Side-chain swaps in a minibinder for a COQ10 START domain protein

The target is the coenzyme Q-binding protein COQ10 START domain-containing protein of Rhodopila globiformis.

Target sequence: MAQSAESFTGRDDMATYHAQVDLPYPPQQIFALVADIESYPQFLHHLASARIRRRKDNTLWVEQVVRLGFLRLKFSTRALLEPPTRLRVVCHDSLFGMFDQAWHFTPIASGGTRLGCHATYEVRSGLLRLGLGAALPEMLATTVKGFETRAGQLYGPAR

Starting binder: MYAIVPRDGGYVVYLRDDDGNFTESAYLFQPPDVRFATREEAEAYFRERGAEYEAEHGVPVTEAMYAVFVALALEAQEAANR

The two are predicted to dock like this:
Amino acid sequence: MAQSAESFTGRDDMATYHAQVDLPYPPQQIFALVADIESYPQFLHHLASARIRRRKDNTLWVEQVVRLGFLRLKFSTRALLEPPTRLRVVCHDSLFGMFDQAWHFTPIASGGTRLGCHATYEVRSGLLRLGLGAALPEMLATTVKGFETRAGQLYGPAR
Amino acid sequence: MYAIVPRDGGYVVYLRDDDGNFTESAYLFQPPDVRFATREEAEAYFRERGAEYEAEHGVPVTEAMYAVFVALALEAQEAANR
Repeated sequence: MAQSAESFTGRDDMATYHAQVDLPYPPQQIFALVADIESYPQFLHHLASARIRRRKDNTLWVEQVVRLGFLRLKFSTRALLEPPTRLRVVCHDSLFGMFDQAWHFTPIASGGTRLGCHATYEVRSGLLRLGLGAALPEMLATTVKGFETRAGQLYGPAR
Repeated sequence: MYAIVPRDGGYVVYLRDDDGNFTESAYLFQPPDVRFATREEAEAYFRERGAEYEAEHGVPVTEAMYAVFVALALEAQEAANR
């Protein structure tokens, strides 16, 4: 029950997404999983590719291609790493007025991690962007589930 | 506001960025030799293929996505006729 908590709120081109899931692995392991961006297409099937184009300090410049039915959408993002507790993703391209997503890796009493996802975004008006706005909550939910499944593959069985 | 160019079995969509440059933002898989006489034909084409996509991948295709596919395909078809 309640494997993850989700919500979606939209108003005047602004939307938010929230989800969380408790995983029986320590925060350093979950952070390493989420930070391994170029591996995403191996287990996040909505991603056709994910490439790190530049690294500087705790910032990664990432190019991702997302499958959306018959469309492939290219996103250019920056990932700001705050190991092992937080990873923030911002997008500065023509698809979004703004996109700001945060991953939180909170220790829990069992020795595991509460993996939290919070995103706030504004999809620019336009035909392509309308389809993306409708699809984003599903893609984010699929990503959270993908990390849960992948964590089990890499670190399971948990004892 | 955008440009659509045939490439490798589909169409590349270029969007204008904040600096005014056209950048590659999307790609539509729709073979350029598939043509539609009406919007209804395009809708039927994508809905049939979308149902196959949903069955194969378990990911739903929304009404908004179908509207985007249809509009892009018709625009690309008109651009190719120039």

Every structure and binding outcome here is computed rather than measured.

1. In the binder, p.Leu15Lys + p.Tyr53Val replaces a strand leucine touching target Ser94, Leu95 and Leu128, and a helix tyrosine against target Gly69. Is predicted binding better, worse or the same compared with the parent sequence, here the starting binder? Much worse. No reliable complex emerges. Lysine may be costly beside leucines, and valine may fall short of the target's loop.

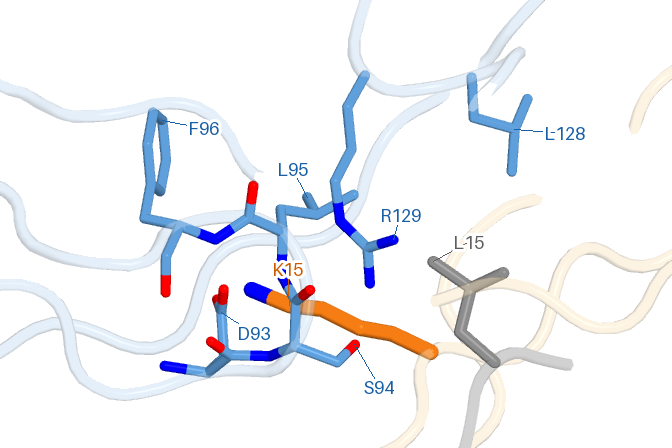
Binder p.Leu15Lys overlaid on the parent pose near target Leu95 and Leu128, with the old side chain gray, the new orange and target residues blue. Here and below, any dashes link polar atoms that lie close in one sampled model; the discussion ignores those that don't recur across predictions.

2. Binder Asp18 forms a salt bridge with target Arg124, Arg49 lies against target Phe70, and Thr62 has no steady partner. Does p.Asp18Asn + p.Arg49His + p.Thr62Ser weaken predicted binding? Yes, greatly. The model cannot place the binder confidently. Losing aspartate's charge or arginine's reach could be responsible.

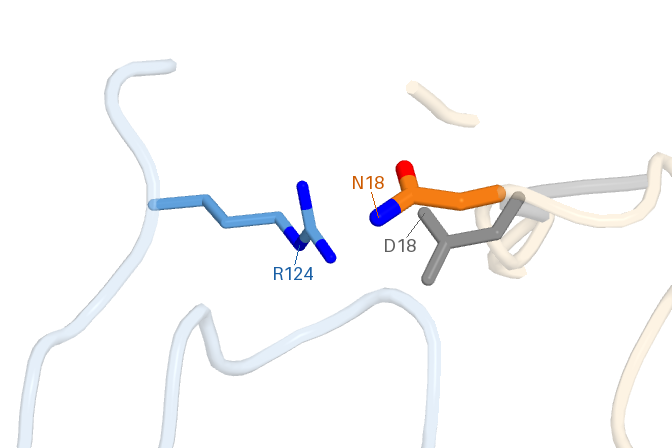
Binder p.Asp18Asn overlaid on the parent pose beside target Arg124.

3. Binder strand residue Ala26 grazes target Arg72, Leu73 and Leu128; Leu28 meets target Phe70 and Leu71, and Arg49 meets Phe70. Could p.Ala26Gly + p.Leu28Arg + p.Arg49Lys weaken the interaction? Yes, a large loss is predicted. No dependable pose remains. Glycine may loosen the strand, while arginine brings charge to a greasy patch.

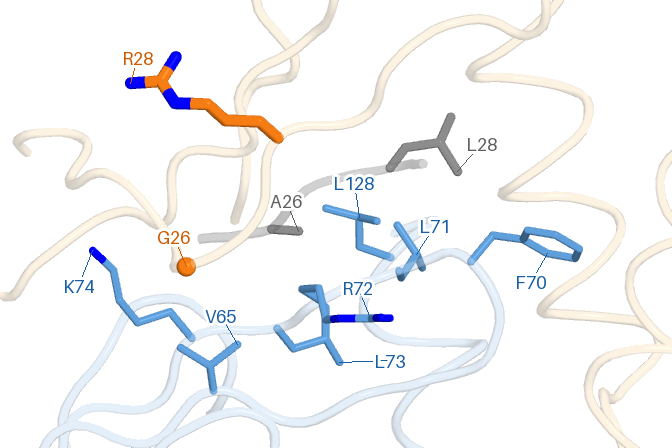
Binder p.Ala26Gly + p.Leu28Arg overlaid on the parent pose along target Phe70 to Lys74.

4. Binder helix residues Phe46 and Phe69 rest on target Phe70, with Phe69 also touching Leu68, Gly69 and Leu71. Is p.Phe46Tyr + p.Phe69His predicted to be better, worse or the same? Much better, and it becomes the parent sequence. Tyr46 keeps its contact, while His69 still packs and now hydrogen-bonds to the backbone of target Leu68, Phe70 and Leu71. Binder Thr62 also engages target Glu138, though the Arg124 salt bridge goes. Histidine's ring nitrogens plausibly satisfy backbone groups that phenylalanine cannot.

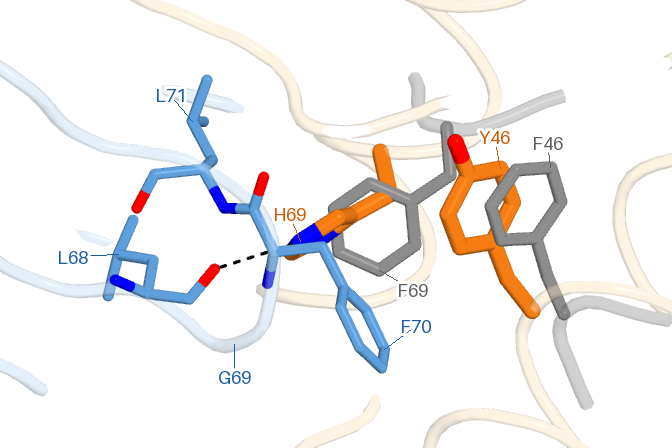
Binder p.Phe46Tyr + p.Phe69His with target Leu68 to Leu71.

5. Binder Tyr53 covers target Gly69 and Phe70, loop residue Val59 has no steady partner, and Met65 touches target Leu68. Does p.Tyr53Asn + p.Val59Tyr + p.Met65Val make a weaker binder? Yes, predicted binding falls. Tyr59 reaches target His46, Met139 and the Arg67 backbone, but the binder shifts. Its Ser25 and Tyr27 lose backbone pairing with target Lys74 and Arg72, which probably outweighs the gains.

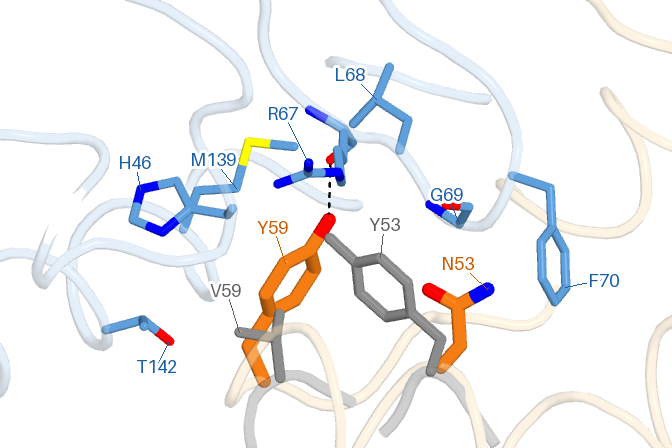
Binder p.Tyr53Asn + p.Val59Tyr near target His46, Phe70 and Met139, with the parent overlaid on the new pose.

6. Binder Asp17 and Asp18 sit near the like-charged target Asp93, and Ser25 pairs its backbone with target Lys74. Could p.Asp17Glu + p.Asp18Lys + p.Ser25Leu weaken the interaction? Yes, severely, by prediction. The placement becomes uncertain, although lysine might have relieved repulsion. Leucine could crowd the paired strands.

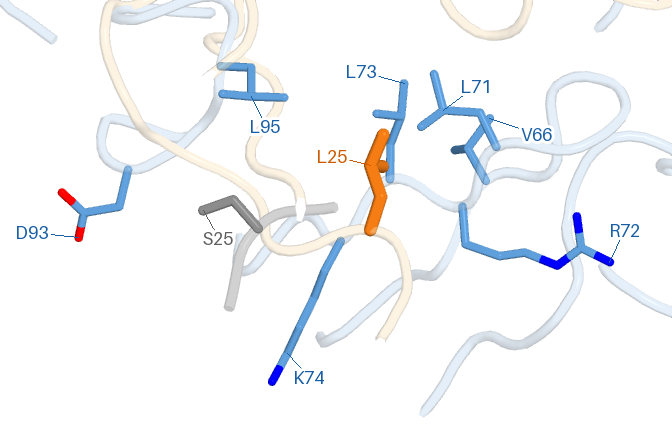
Binder p.Ser25Leu overlaid on the parent pose near target Lys74, Asp93 and Leu95.

7. Binder Leu15 touches target Ser94 and Leu95, loop residue Phe29 packs against and backbone-bonds to target Phe70, and Ala55 has no lasting contact. Is p.Leu15Ala + p.Phe29Gly + p.Ala55Lys better, worse or the same in prediction? Better, making it the new parent sequence. Gly29 keeps the backbone bond, and Lys55 finds no partner. Ala15 still touches target Leu95, now joined by binder Tyr2 and Val13. Alanine may make room for this closer fit without the charge that lysine brought.

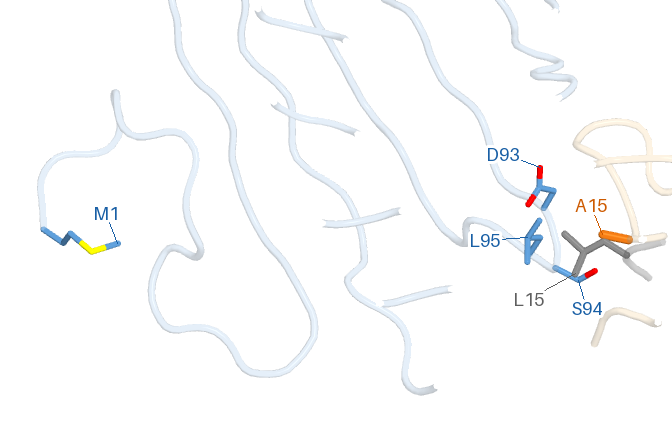
Binder p.Leu15Ala with target Met1, Asp93, Ser94 and Leu95.

8. Binder Tyr2 lies against target Leu95, Leu128 and Arg129, Asp17 skims target His92 and Asp93, and Gln30 touches target Phe70. Does p.Tyr2Phe + p.Asp17Tyr + p.Gln30Ile weaken predicted binding? Yes, markedly. Tyr17 hydrogen-bonds to target Ser76, but Ile30 disengages and Phe2 retains only Leu128. Binder Val13 and Ala15 also leave target Leu95, suggesting that this hydrophobic cluster matters more than the added bond.

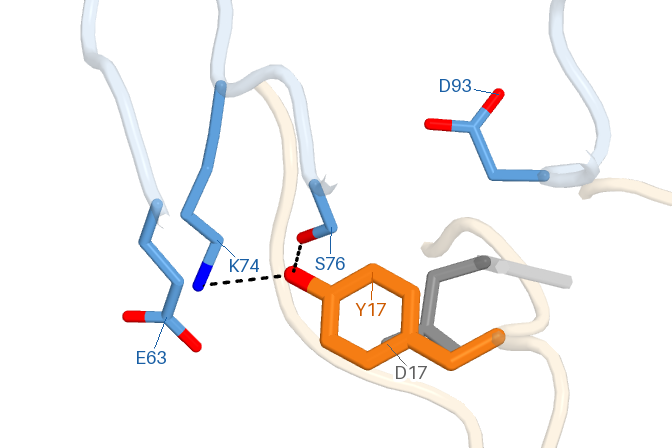
Binder p.Asp17Tyr with target Glu63, Lys74, Ser76 and Asp93.

9. Binder loop residue Val61 only brushes target Gly69, and helix residue Glu63 has no steady partner. Could p.Val61Leu + p.Glu63Asp weaken the interaction? Unlikely; it is predicted to strengthen it, and both swaps enter the parent sequence. Leu61 settles against target Gly69 and binder Val59 meets target His45, while Asp63 stays free. Leucine's extra reach probably fills space beside the glycine, offsetting lost salt bridges from binder Asp18 and Asp19.

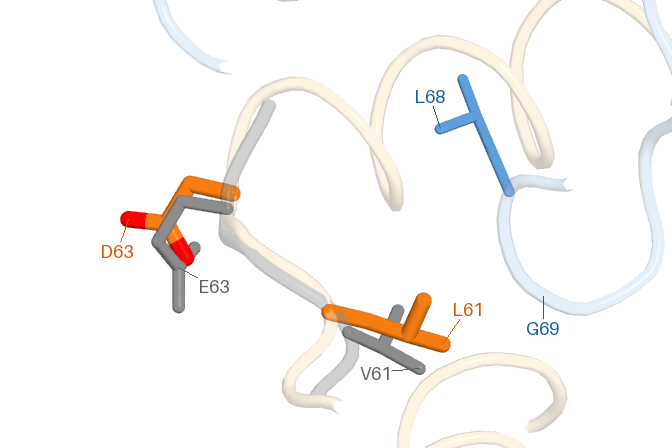
Binder p.Val61Leu + p.Glu63Asp with target Leu68 and Gly69.

10. Binder Ala26 lightly touches target Leu71 to Leu73 and Leu95, Met65 meets target Leu68, and Ala67 has no regular contact. Is predicted binding with p.Ala26Leu + p.Met65Glu + p.Ala67Glu better, worse or the same? Far worse. Leu26 packs against target Leu73, but binder Arg16 and Gly29 lose backbone bonds to target Ser94 and Phe70. The added bulk may wedge the chains apart, and Glu65 puts charge against target Leu68.

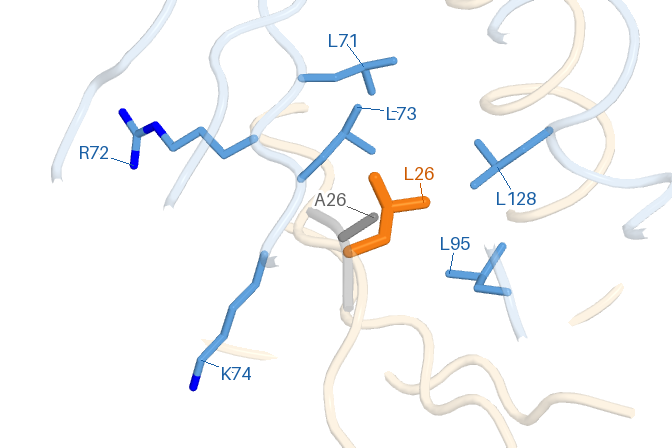
Binder p.Ala26Leu with target Leu71 to Lys74, Leu95 and Leu128.

11. Binder Leu61 rests on target Gly69, His69 bonds to the target's Leu68 to Leu71 turn, and Ala71 meets target Leu127 and Leu128. Does p.Leu61Phe + p.His69Gln + p.Ala71Arg make a weaker binder? Yes, much weaker in prediction. The pose moves: Phe61 adds target Phe70, Arg71 turns to target Leu130, and Gln69 hydrogen-bonds only to Leu68. Flexible glutamine may be a poor substitute for histidine's ring, though either larger swap could also displace the binder.

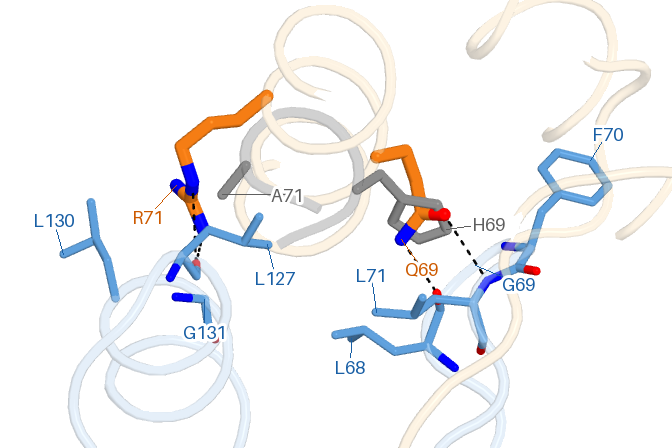
Binder p.His69Gln + p.Ala71Arg with target Leu68 to Leu71, Leu127 and Leu130.

12. Binder Leu28 contacts target Phe70 and Leu71, Val59 contacts target His45, and Leu61 contacts target Gly69. Could p.Leu28Phe + p.Val59Leu + p.Leu61Val weaken the interaction? Yes, the predicted drop is large. Val61 still touches its partner, but Leu59 leaves His45, Phe28 keeps only Leu71, and binder Gly29 loses its backbone bond. Shape seems to matter here, since every swap stays hydrophobic.

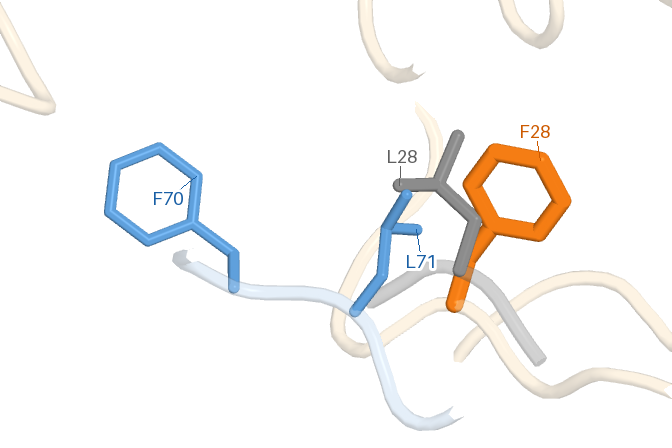
Binder p.Leu28Phe with target Phe70 and Leu71.

13. Binder Gly29 bonds to the backbone of target Phe70, and His69 to that of Leu68, Phe70 and Leu71. Is p.Gly29Phe + p.His69Phe, restoring both original residues, predicted to be better, worse or the same? Much worse. No convincing complex forms. Phe69 cannot make histidine's side-chain hydrogen bonds, a likely cost, although the starting binder docked with both phenylalanines.

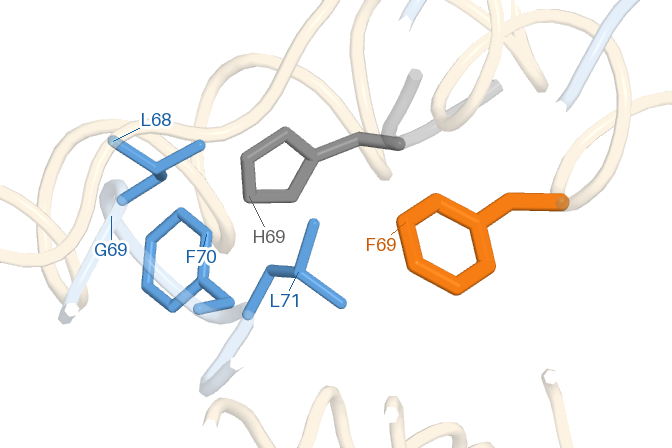
Binder p.His69Phe overlaid on the parent pose beside target Leu68 to Leu71.

14. Binder Ser25 hydrogen-bonds to target Asp93 and pairs with target Lys74, while His69 holds the target's Phe70 turn. Does p.Ser25Val + p.His69Tyr weaken predicted binding? Yes, it does. Val25 keeps the pairing but trades Asp93 for target Leu95, which binder Tyr2 leaves. Tyr69 bonds to the backbone of target Leu68 and Phe70 but not Leu71, so it may imitate histidine only partly.

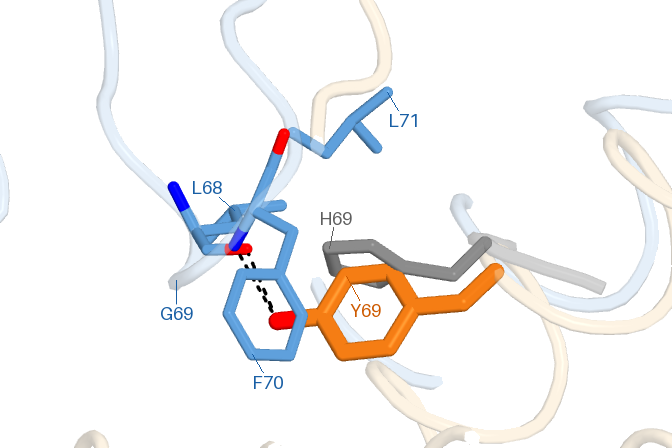
Binder p.His69Tyr with target Leu68 to Leu71.

15. Binder helix residues Gly50 and Ala64 lie, respectively, just within reach of target Phe70 and against target Ala134 and Ala135. Could p.Gly50Asp + p.Ala64Met weaken the interaction? Yes, a steep decline is predicted. The binder has no trustworthy pose. Both sites may lack room for larger side chains.

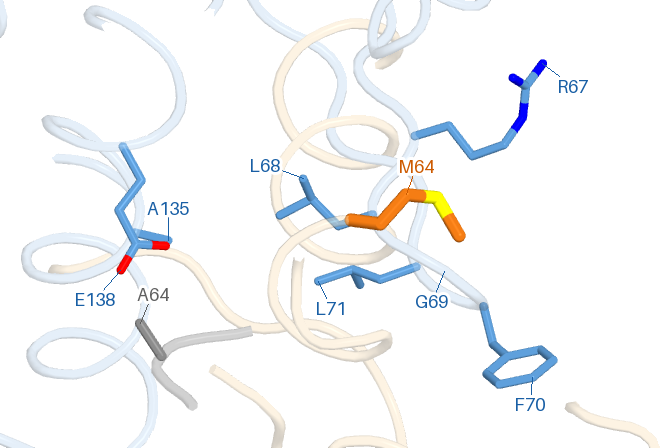
Binder p.Ala64Met overlaid on the parent pose near target Leu68, Ala135 and Glu138.

16. Binder strand residue Glu24 grazes target Lys74, and helix residue Val68 nestles against target Leu71, Gly131 and Leu132. Is p.Glu24Met + p.Val68Arg better, worse or the same in prediction? Far worse. Docking becomes unreliable, plausibly because a long, charged arginine cannot fit valine's nonpolar niche.

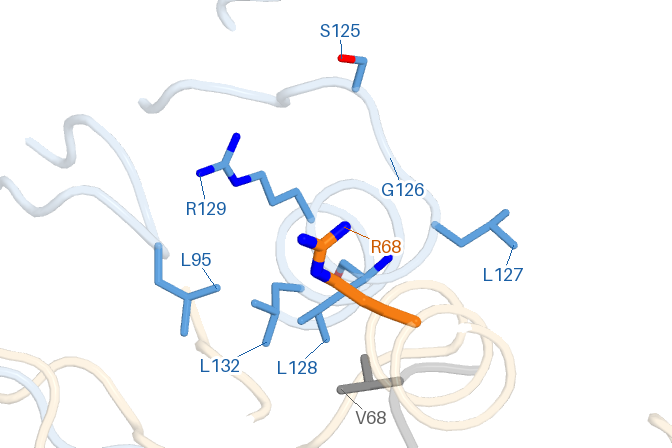
Binder p.Val68Arg overlaid on the parent pose near target Leu95, Leu128 and Leu132.

17. Binder Thr62 packs against and hydrogen-bonds to target Glu138, and helix residue Leu72 touches target Leu128. Does p.Thr62Arg + p.Leu72Thr make a weaker binder? Yes, far weaker by prediction. No credible pose results. Arginine may be too long despite its complementary charge, and threonine offers less hydrophobic surface.

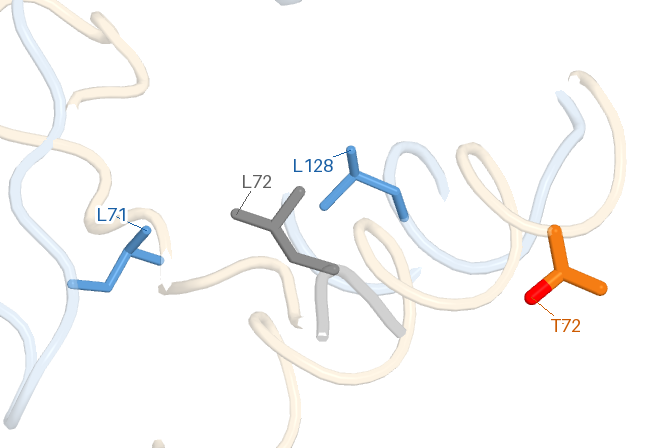
Binder p.Leu72Thr overlaid on the parent pose beside target Leu71 and Leu128.

The best design is variant 9, carrying p.Leu15Ala + p.Phe29Gly + p.Phe46Tyr + p.Ala55Lys + p.Val61Leu + p.Glu63Asp + p.Phe69His. It is predicted to bind far better than the start, with a confidently modelled interface.

Final binder: MYAIVPRDGGYVVYARDDDGNFTESAYLGQPPDVRFATREEAEAYYRERGAEYEKEHGVPLTDAMYAVHVALALEAQEAANR

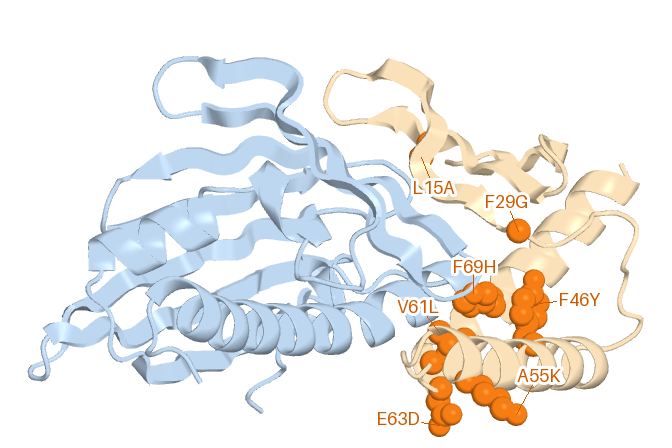
The final complex, with the target pale blue, the binder pale orange and changed side chains as orange spheres.

Every variant combines swaps, so individual preferences are inferences. The predictions favor enclosing the target's Leu68 to Leu71 turn, with binder His69 bonding to its backbone, aromatic Tyr46 and Tyr53 and long Arg49 against Phe70, and aliphatic Leu28, Leu61 and Met65 alongside. They also favor intact backbone pairing from binder Ser25, Tyr27 and Gly29 to target Lys74, Arg72 and Phe70, and from binder Arg16 and Asp18 to target Ser94 and His92.

Target Leu95 appears to suit binder Tyr2 beside a small Ala15. Target Leu127 to Ala135 suits compact nonpolar Ala64, Val68 and Ala71 plus Leu72, while binder Ser25 and Thr62 supply short hydroxyl groups to target Asp93 and Glu138. The predictions argue against charge in the hydrophobic patches, bulk at the small positions, and new contacts that cost backbone pairing.